User: The target is xanthine phosphoribosyltransferase.

Target sequence: MPLNFSYNDIHKTVADSAQIILASDFQPDYLLAIGGGGFIPARMLRTFINRPIISVSITRYDNEKGLGEASSELTTLQWLDKQQDLTNKNILVVDEIDDERTTLDYCLNRLIQDFPHTNFASFVVHNKEKDKKGTLPEKLRHFFVGKTIPDEWVNYAWDTENIESL

Starting minibinder: SREEEAERLFRSFLPTMEILERLYEKAKKGEGGLSEEEIREQMKNARKRFEKRMKEVLEKEDQ

Modelled complex:
């Protein structure tokens, strides 16, 4: 049975999560949105944590077929400049959902590789309660979760084509 | 020192528990973005993390 979340549902979960993050020993200098699903949660989070938002974008391609078809392999569309000086900065990496953890695995490991003197944590609005294909890196300072939810299909308000249902 | 590390652990743990308690009271009123059960689980996890870290601090300095 699918799970449905309104904009208000997400905003409230993000607001409560922000209070938890602000009370923690990890105070973000930047919010890093994983596009596209991370954009709206990061923008909501900025209301409470009031730090600049930066972003990266990744996609899946099927071994260079060149048509943008879904595949098991992740690649980048847009990334941070490796020469940017992020020494000792705290970066909170934001996505909307941890499904199989493959996106977080790819992004967090590459960020830590590219910026070894930067502190990373992550926030997801939802974590699916299921076995994960990906792993979180050991150097990750925190993994903040809004809600852990059943392994079911999730409908977010920003994905609906039926605008009258909002 | 061991005392300084322990103090740092308390400085994050106590505010975290205070926030979780306030969120719990809000959830009891049917407000907020987390349920009572979810907040209870986060309290449990925060305590487990604190206990693990404190144990590591105390054992690390036995030498």
């Amino acid at each position: 049975m699918p799970l449905n979340f309104s904009y208000n549902d997400i905003h409230k979960t993000v607001a409560d999560s922000a209070q938890i993050i602000l009370a923690s020993d990890f105070q973000p200098d930047y919010l890093l949105a994983i596009g596209g699903g991370g954009f709206i949660p990061a923008r909501m989070l900025r209301t409470f944590i009031n730090r600049p938002i930066i972003s990266v974008s990744i996609t899946r391609y099927d071994n260079e077929k060149g048509l943008g078809e879904a595949s098991s392999e992740l690649t980048t569309l847009q990334w941070l400049d490796k020469q940017q000086d992020l020494t000792n900065k705290n970066i909170l990496v934001v996505d909307e959902i941890d499904d199989e953890r493959t996106t977080l695995d790819y992004c967090l490991n590459r960020l830590i590789q590219d910026f070894p003197h930067t502190n990373f944590a992550s926030f997801v609005v939802h974590n699916k309660e299921k076995d994960k294909k990906g792993t979180l890196p050991e150097k990750l300072r925190h993994f903040f979760v809004g809600k852990t939810i059943p392994d079911e299909w999730v409908n977010y308000a920003w994905d609906t084509e039926n605008i009258e249902s909002l | 020192s061991r005392e300084e590390e322990a103090e740092r652990l308390f400085r994050s743990f106590l505010p975290t528990m205070e926030i979780l308690e306030r969120l719990y009271e809000k959830a009891k009123k049917g407000e907020g973005g987390l349920s009572e059960e979810e907040i209870r689980e986060q309290m449990k996890n925060a305590r487990k993390r604190f206990e693990k870290r404190m144990k590591e601090v105390l054992e690390k300095e036995d030498q």

All structures and binding effects here are computed predictions, not measurements.

The first round changes the binder's Ser12 to Ala, Ile19 to Leu and Glu38 to Gln. On the target, Ser12 touches Asp25, Ile19 touches Gln19, Ile20 and Ala23, and Glu38 touches Lys147. Does the variant hold on as well as before?

Model: No, it is predicted to hold less well, so the start remains the baseline. Ala12 keeps its contact and Gln38 adds a hydrogen bond to the target's Thr148 backbone, but Leu19 loses target Ala23, and binder Leu34 loses its backbone bond to target Asp16. Those losses may outweigh the gain.

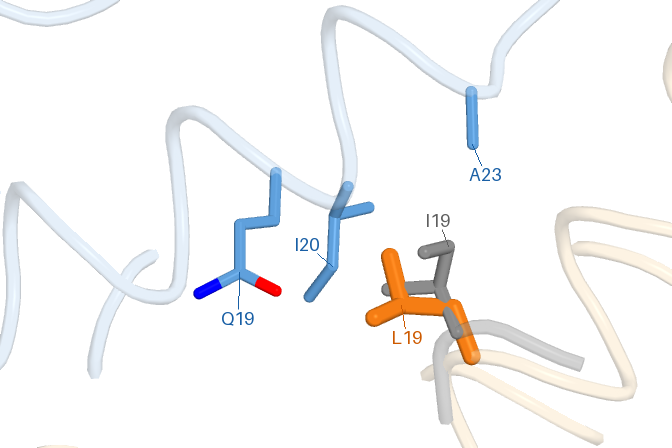
Ile19 to Leu, with the old side chain gray, the new one orange, and target Gln19, Ile20 and Ala23 blue. Here and below, any dashes link polar atoms that lie close in one sampled model; only those that persist from model to model count as bonds in the text.

User: In the binder's first helix, Ile19 and Leu23 together cover target Asp16, Gln19, Ile20 and Ala23. Which way do Ile19 to Thr and Leu23 to Trp push binding?

Model: Sharply downward in the prediction. No reliable bound arrangement emerges. Polar threonine may weaken the nonpolar patch, or bulky tryptophan may crowd it.

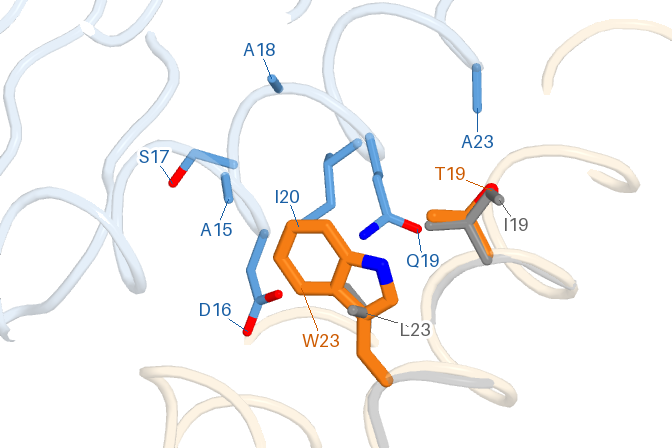
Ile19 to Thr and Leu23 to Trp, overlaid on the earlier pose near target Asp16, Ile20 and Ala23.

User: Binder Pro15 grazes target Ala23, while Leu34, in the binder's loop, touches target Asp16 and Gly146. Is Pro15 to Trp with Leu34 to Met an improvement or a regression?

Model: A large predicted improvement, and both replacements enter the baseline. Trp15 rests against Ala23. Met34 keeps leucine's contacts and also reaches target Ser17 and Ile20. Flexible methionine may fit better, and removing proline may steady the first helix, but their contributions are not separated.

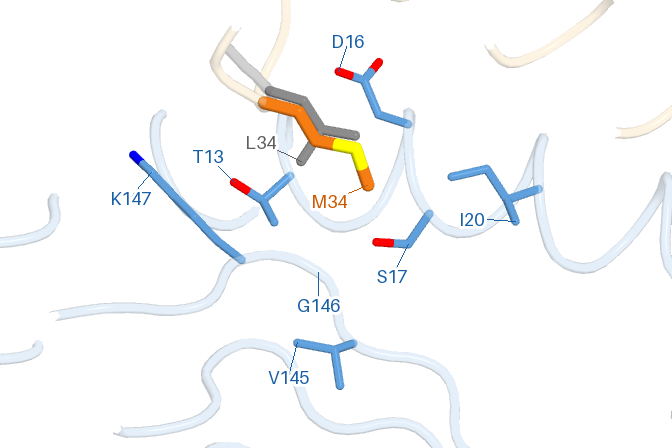
Leu34 to Met among target Asp16, Ser17, Ile20 and Gly146.

User: Assess whether Met34 to Thr with Arg49 to Tyr gains or loses affinity. Met34 has the contacts just described. Arg49, in the binder's second helix, forms a salt bridge with target Asp25 and hydrogen bonds to His142 and the Arg141 backbone.

Model: It is expected to lose a great deal. Thr34 hydrogen bonds to Asp16 but gives up methionine's packing. Tyr49 bonds to Asp25 and His142, without the salt bridge or the Arg141 bond. Either loss could be responsible.

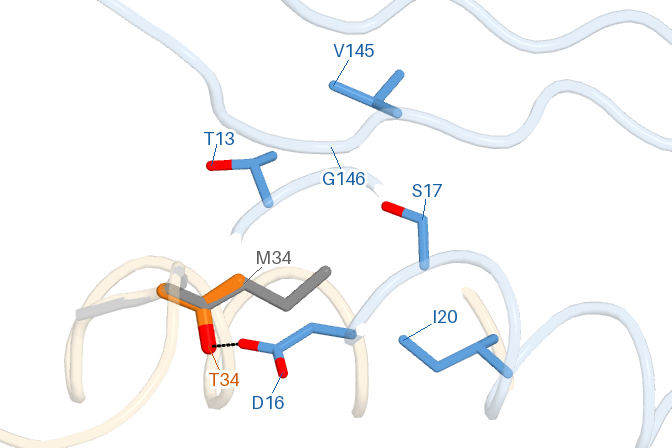
Met34 to Thr beside target Asp16, Ser17 and Ile20.

User: Binder Trp15 lies against target Ala23. Does Trp15 to Arg strengthen binding?

Model: No, predicted binding stays about the same, and the baseline keeps tryptophan. Arg15 still touches Ala23 and hydrogen bonds to its backbone, suggesting that an aromatic ring is dispensable here.

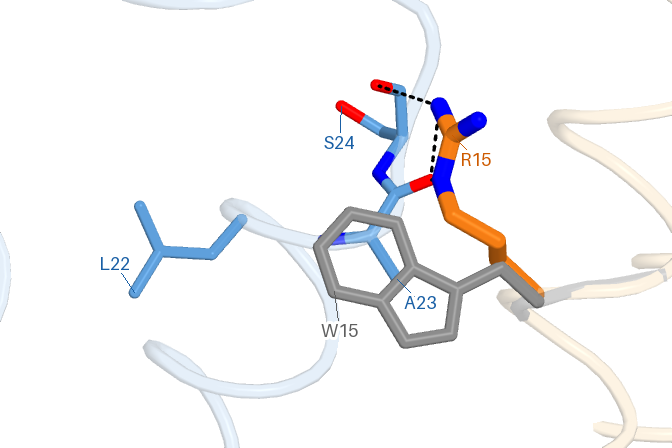
Trp15 to Arg near target Leu22, Ala23 and Ser24.

User: The backbone of binder Gly33 hydrogen bonds to target Thr13 and Asp16, while Arg49 engages target Asp25, Arg141 and His142. With Gly33 to Arg and Arg49 to Lys, does the binder hold on as well?

Model: No, its modelled hold is far weaker, and it cannot be placed on the target with confidence. The loop may need glycine's backbone freedom, or lysine may fail to reproduce arginine's hydrogen bonds despite sharing its charge.

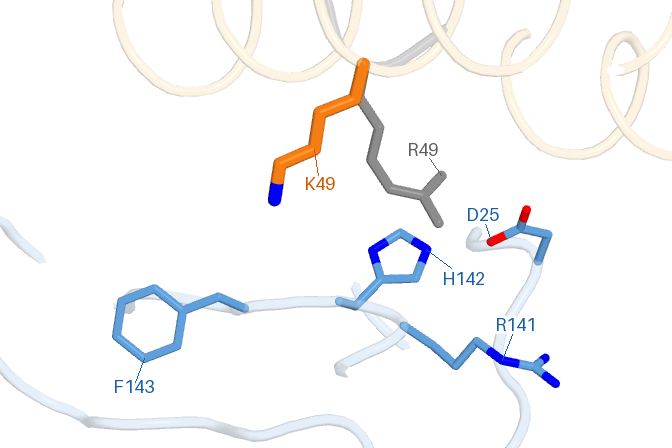
Arg49 to Lys, superimposed on the earlier pose near target Asp25, Arg141 and His142.

User: Binder Leu9 only brushes target Asp25. In which direction does Leu9 to Ile push binding?

Model: Nowhere; computed binding stays about level, and leucine remains. Ile9 makes the same glancing contact, so the altered branching probably matters little.

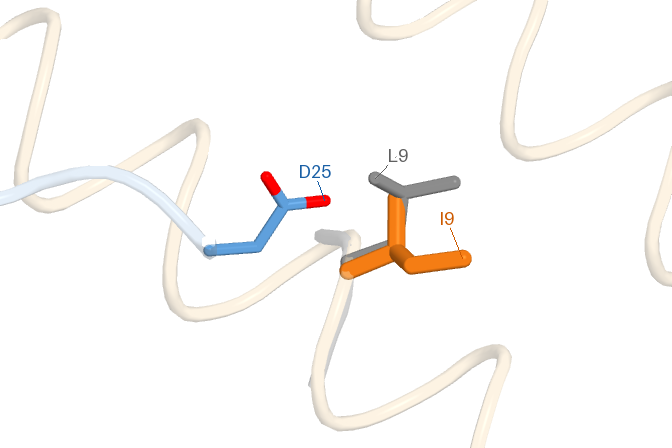
Leu9 to Ile beside target Asp25.

User: Next come Ala6 to Phe, Trp15 to Arg and Arg49 to Ala. Ala6 has no lasting target contact, Trp15 touches target Ala23, and Arg49 holds target Asp25, Arg141 and His142. Improvement or regression?

Model: A predicted regression. Arg15 bonds to the backbone of target Ala23 and Ser24, while neither Phe6 nor Ala49 engages the target consistently. Since Trp15 to Arg is neutral alone, losing Arg49 is the likeliest cause, though Phe6 could contribute.

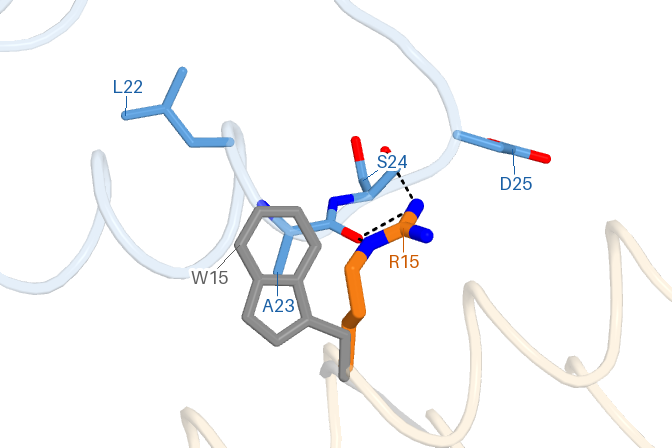
Trp15 to Arg alongside target Ala23, Ser24 and Asp25.

User: Binder Glu38 leans on target Lys147 and bonds to the Thr148 backbone. Is Glu38 to Tyr likely to gain or lose affinity?

Model: A heavy loss is predicted. Tyr38 touches target Gly146 and Lys147 and bonds to the Val145 backbone, but binder Gln42 loses its own bond there. Binder Met34 also loses its bond to target Asp16, and Ser12 its packing against target Asp25. The large ring seems to disturb how the binder sits.

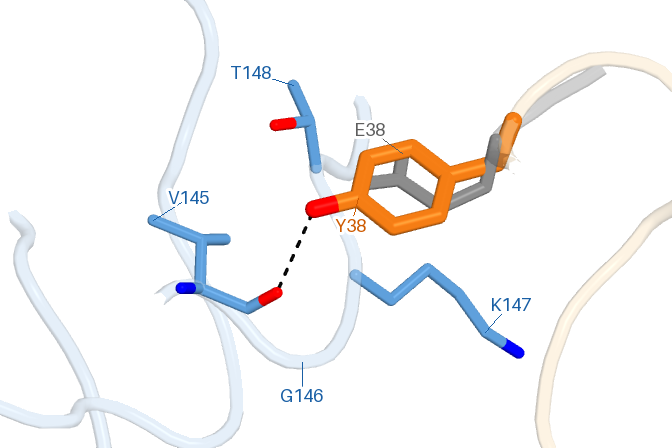
Glu38 to Tyr against target Val145, Gly146, Lys147 and Thr148.

User: Binder Leu9 skims target Asp25, and Gln42 bonds to the target's Val145 backbone. Do Leu9 to Lys and Gln42 to Tyr strengthen binding?

Model: No, modelled binding gets weaker. Lys9 finds no stable partner, while Tyr42 keeps the bond and touches target Ile20. Hydrogen bonds appear elsewhere, but binder Ser12, Ile19 and Met34 lose packing against target Asp25, Ile20 and Ser17, respectively. The ring may be displacing its neighbors.

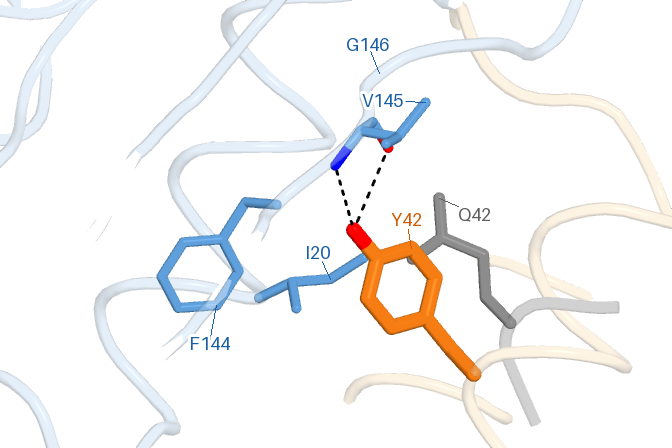
Gln42 to Tyr near target Ile20 and Val145.

User: Trp15 to Asn shrinks the side chain resting on target Ala23. Does this variant still hold on as well?

Model: Yes, about as well by prediction, leaving the baseline unchanged. Asn15 hardly reaches Ala23, which suggests that the third round's gain owes more to Met34 or to removing proline than to tryptophan itself.

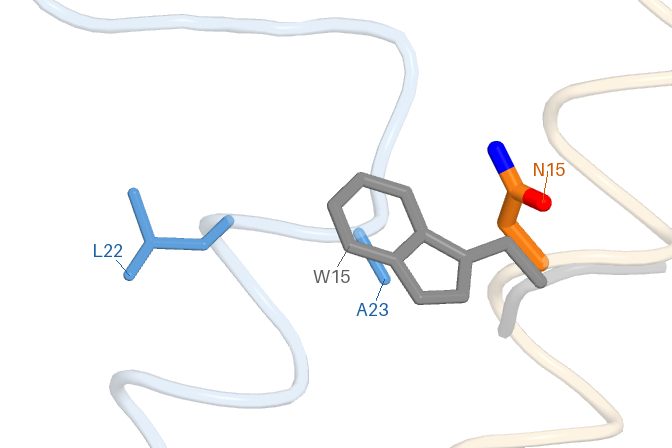
Trp15 to Asn beside target Leu22 and Ala23.

User: Binder Ile19 meets target Gln19 and Ile20, and Leu23 meets target Asp16 and Ile20. Where do Ile19 to Phe and Leu23 to Gln push binding?

Model: Steeply downward, according to the prediction, with no trustworthy complex to inspect. As in the second round, one position grows and the other turns polar, so this patch probably prefers medium-sized aliphatic side chains.

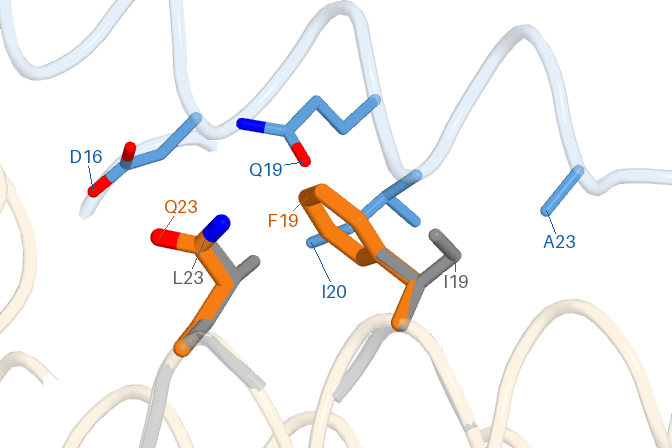
Ile19 to Phe and Leu23 to Gln, placed on the earlier pose by target Asp16, Gln19 and Ile20.

User: Binder Leu9 grazes target Asp25, while Ser12 touches it and bonds to the target backbone at Ala23 and Asp25. Is Leu9 to Arg with Ser12 to Arg an improvement or a regression?

Model: A large computed regression. Arg9 remains marginal, and Arg12 touches target Ser24 and Asp25, bonding to the Ser24 backbone. Neither forms a salt bridge. Binder Ile19 loses target Ile20 and Met34 loses target Ser17, perhaps because bulk at position 12 shifts the helix.

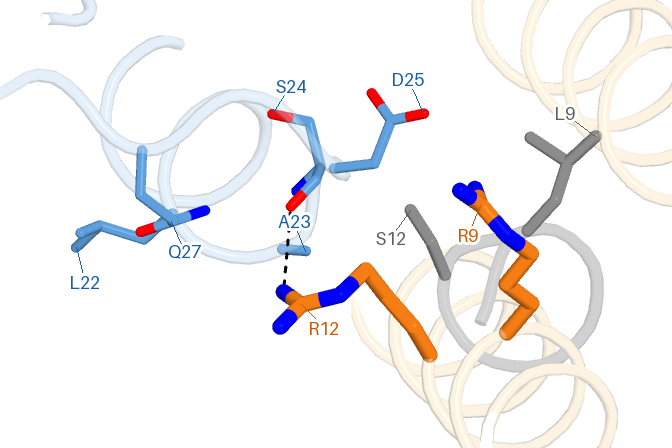
Leu9 to Arg and Ser12 to Arg near target Ser24 and Asp25.

User: Assess Trp15 to Tyr, Gly33 to Asp and Met34 to Ser together. On the target, Trp15 touches Ala23, Gly33 bonds to Thr13 and Asp16, and Met34 contacts Asp16, Ser17, Ile20 and Gly146.

Model: Affinity is expected to fall greatly, and the binder's placement becomes uncertain. Position 15 tolerates other replacements, so suspicion falls on the loop: Asp33 could repel target Asp16, and serine is probably too short to fill methionine's space.

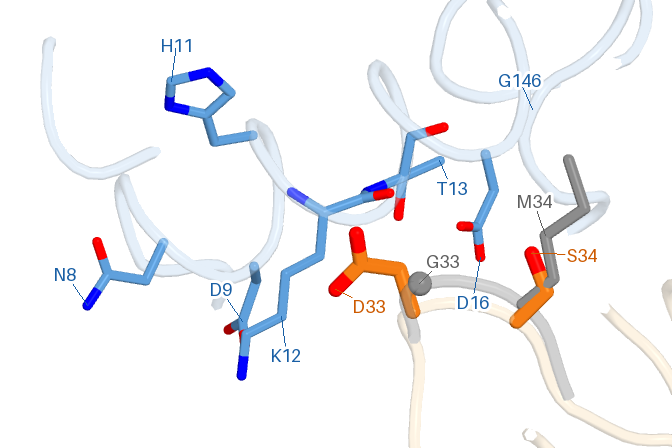
Gly33 to Asp and Met34 to Ser, overlaid on the earlier pose near target Thr13, Asp16 and Gly146.

User: Binder Glu38 contacts target Lys147 and the Thr148 backbone. Does Glu38 to Asp strengthen binding?

Model: Yes, it strengthens predicted binding and joins the baseline. Asp38 stays against Lys147 but drops the Thr148 hydrogen bond, so the contacts do not explain the gain.

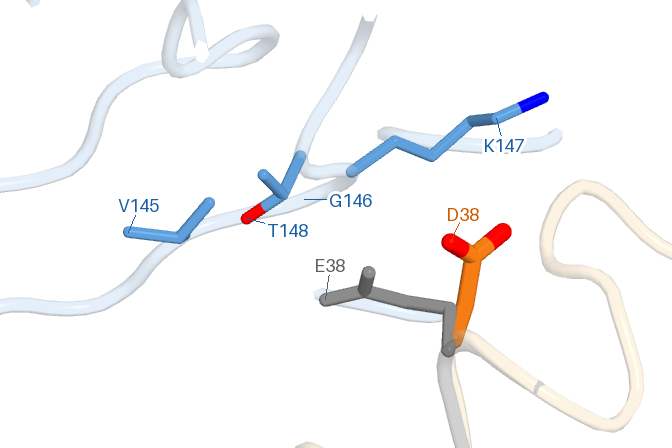
Glu38 to Asp beside target Lys147 and Thr148.

User: Binder Ile19 touches target Gln19 and Ile20, and Gln42 now touches Ile20 while bonding to target Val145. With Ile19 to Val and Gln42 to Arg, does the binder hold on as well?

Model: No, it is predicted to hold far less well. Val19 adds target Ala23, and binder Asp38 gains bonds to target Thr148. However, Arg42 leaves Ile20 while keeping Val145, and binder Met34 loses target Ser17 and Gly146. Looser loop packing may be the cost.

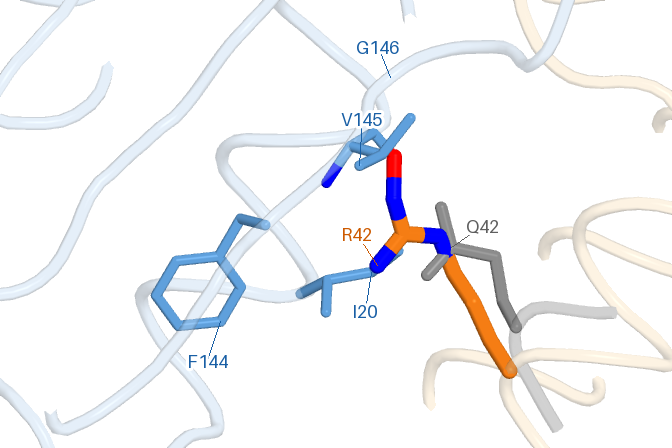
Gln42 to Arg near target Ile20, Val145 and Gly146.

User: Which way do Ser12 to Ala, Glu41 to Arg and Gln42 to Asn push binding? Ser12 bonds to target Ala23 and Asp25, Glu41 has no regular partner, and Gln42 contacts target Ile20 and Val145.

Model: Upward in the prediction, and all three enter the baseline. Arg41 forms a salt bridge with target Glu129 and touches Thr148. Asn42 preserves glutamine's contacts, and Ala12 touches Asp25 without serine's hydrogen bonds. Elsewhere, binder Lys52 gains a bond to target Glu138, while Arg49 loses its salt bridge. The new charge pair plausibly helps, but no replacement is isolated.

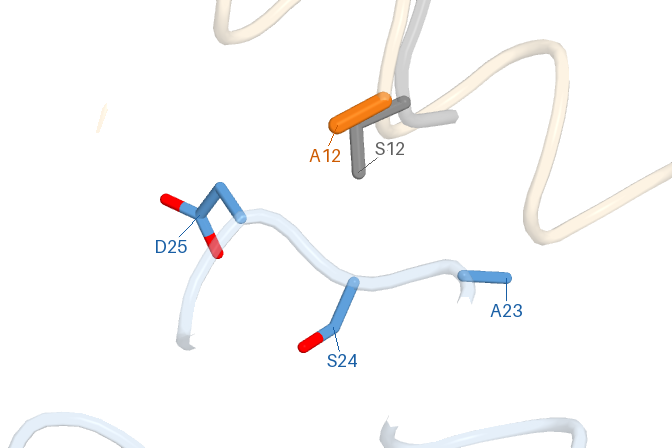
Ser12 to Ala beside target Ala23, Ser24 and Asp25.

User: Binder Gly33 bonds through its backbone to target Thr13 and Asp16. Is Gly33 to Tyr an improvement or a regression?

Model: A large predicted regression. Tyr33 touches target Lys12 and makes backbone bonds to Asp16 and Lys147, but the Thr13 bond disappears, as does binder Lys26's salt bridge with Asp16. A side chain here probably forces the loop to sit differently.

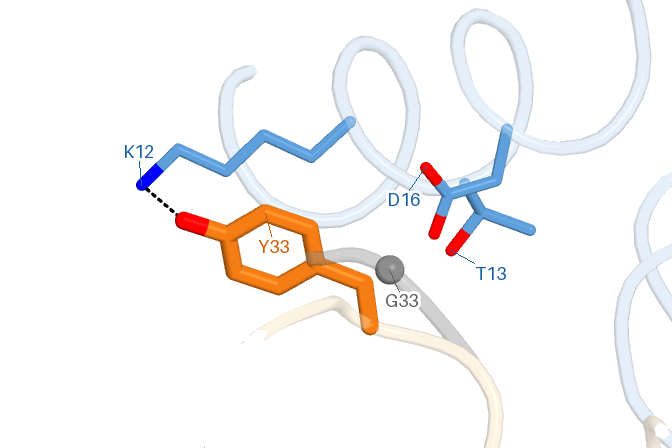
Gly33 to Tyr near target Lys12, Thr13 and Asp16.

User: Which design is best overall, and what does this target want?

Model: The best carries Ser12 to Ala, Pro15 to Trp, Leu34 to Met, Glu38 to Asp, Glu41 to Arg and Gln42 to Asn. It is predicted to bind far better than the start, with a confidently modelled interface.

Final sequence: SREEEAERLFRAFLWTMEILERLYEKAKKGEGGMSEEDIRRNMKNARKRFEKRMKEVLEKEDQ

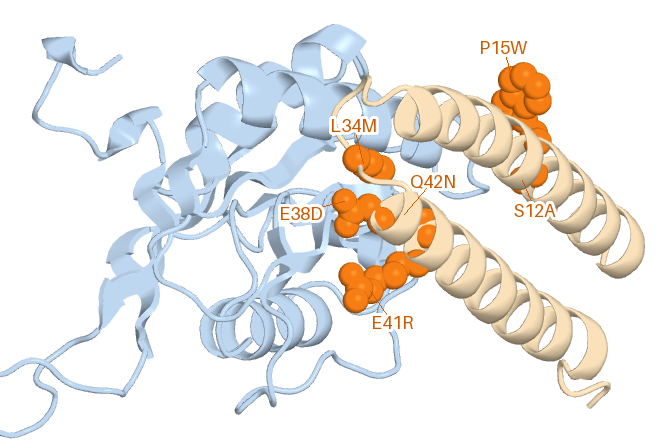
The final complex, with the target pale blue, the binder pale orange and the changed side chains as orange spheres.

The predictions favor a binder loop with glycine at 33 and methionine at 34, fitted against target Asp16, which also pairs with binder Lys26. Beside it, they favor aliphatic Ile19, Leu20 and Leu23 on the binder, covering the target helix around Ile20.

In the binder's second helix, they favor a short acid at 38 facing target Lys147 and, as part of a combined change, arginine at 41 facing target Glu129 and asparagine at 42 bonding to target Val145. Arg49, against target His142, seems worth keeping, although it is never replaced alone. Binder Lys52 and Arg53 add salt bridges to target Glu138 and Asp25.

Binder position 15 accepts varied side chains, while 12 appears to suit a small one. The predictions argue against replacing Gly33, putting tyrosine at 38 and, on evidence from combined replacements, using short polar residues at 34 or bulky and polar pairs at 19 and 23.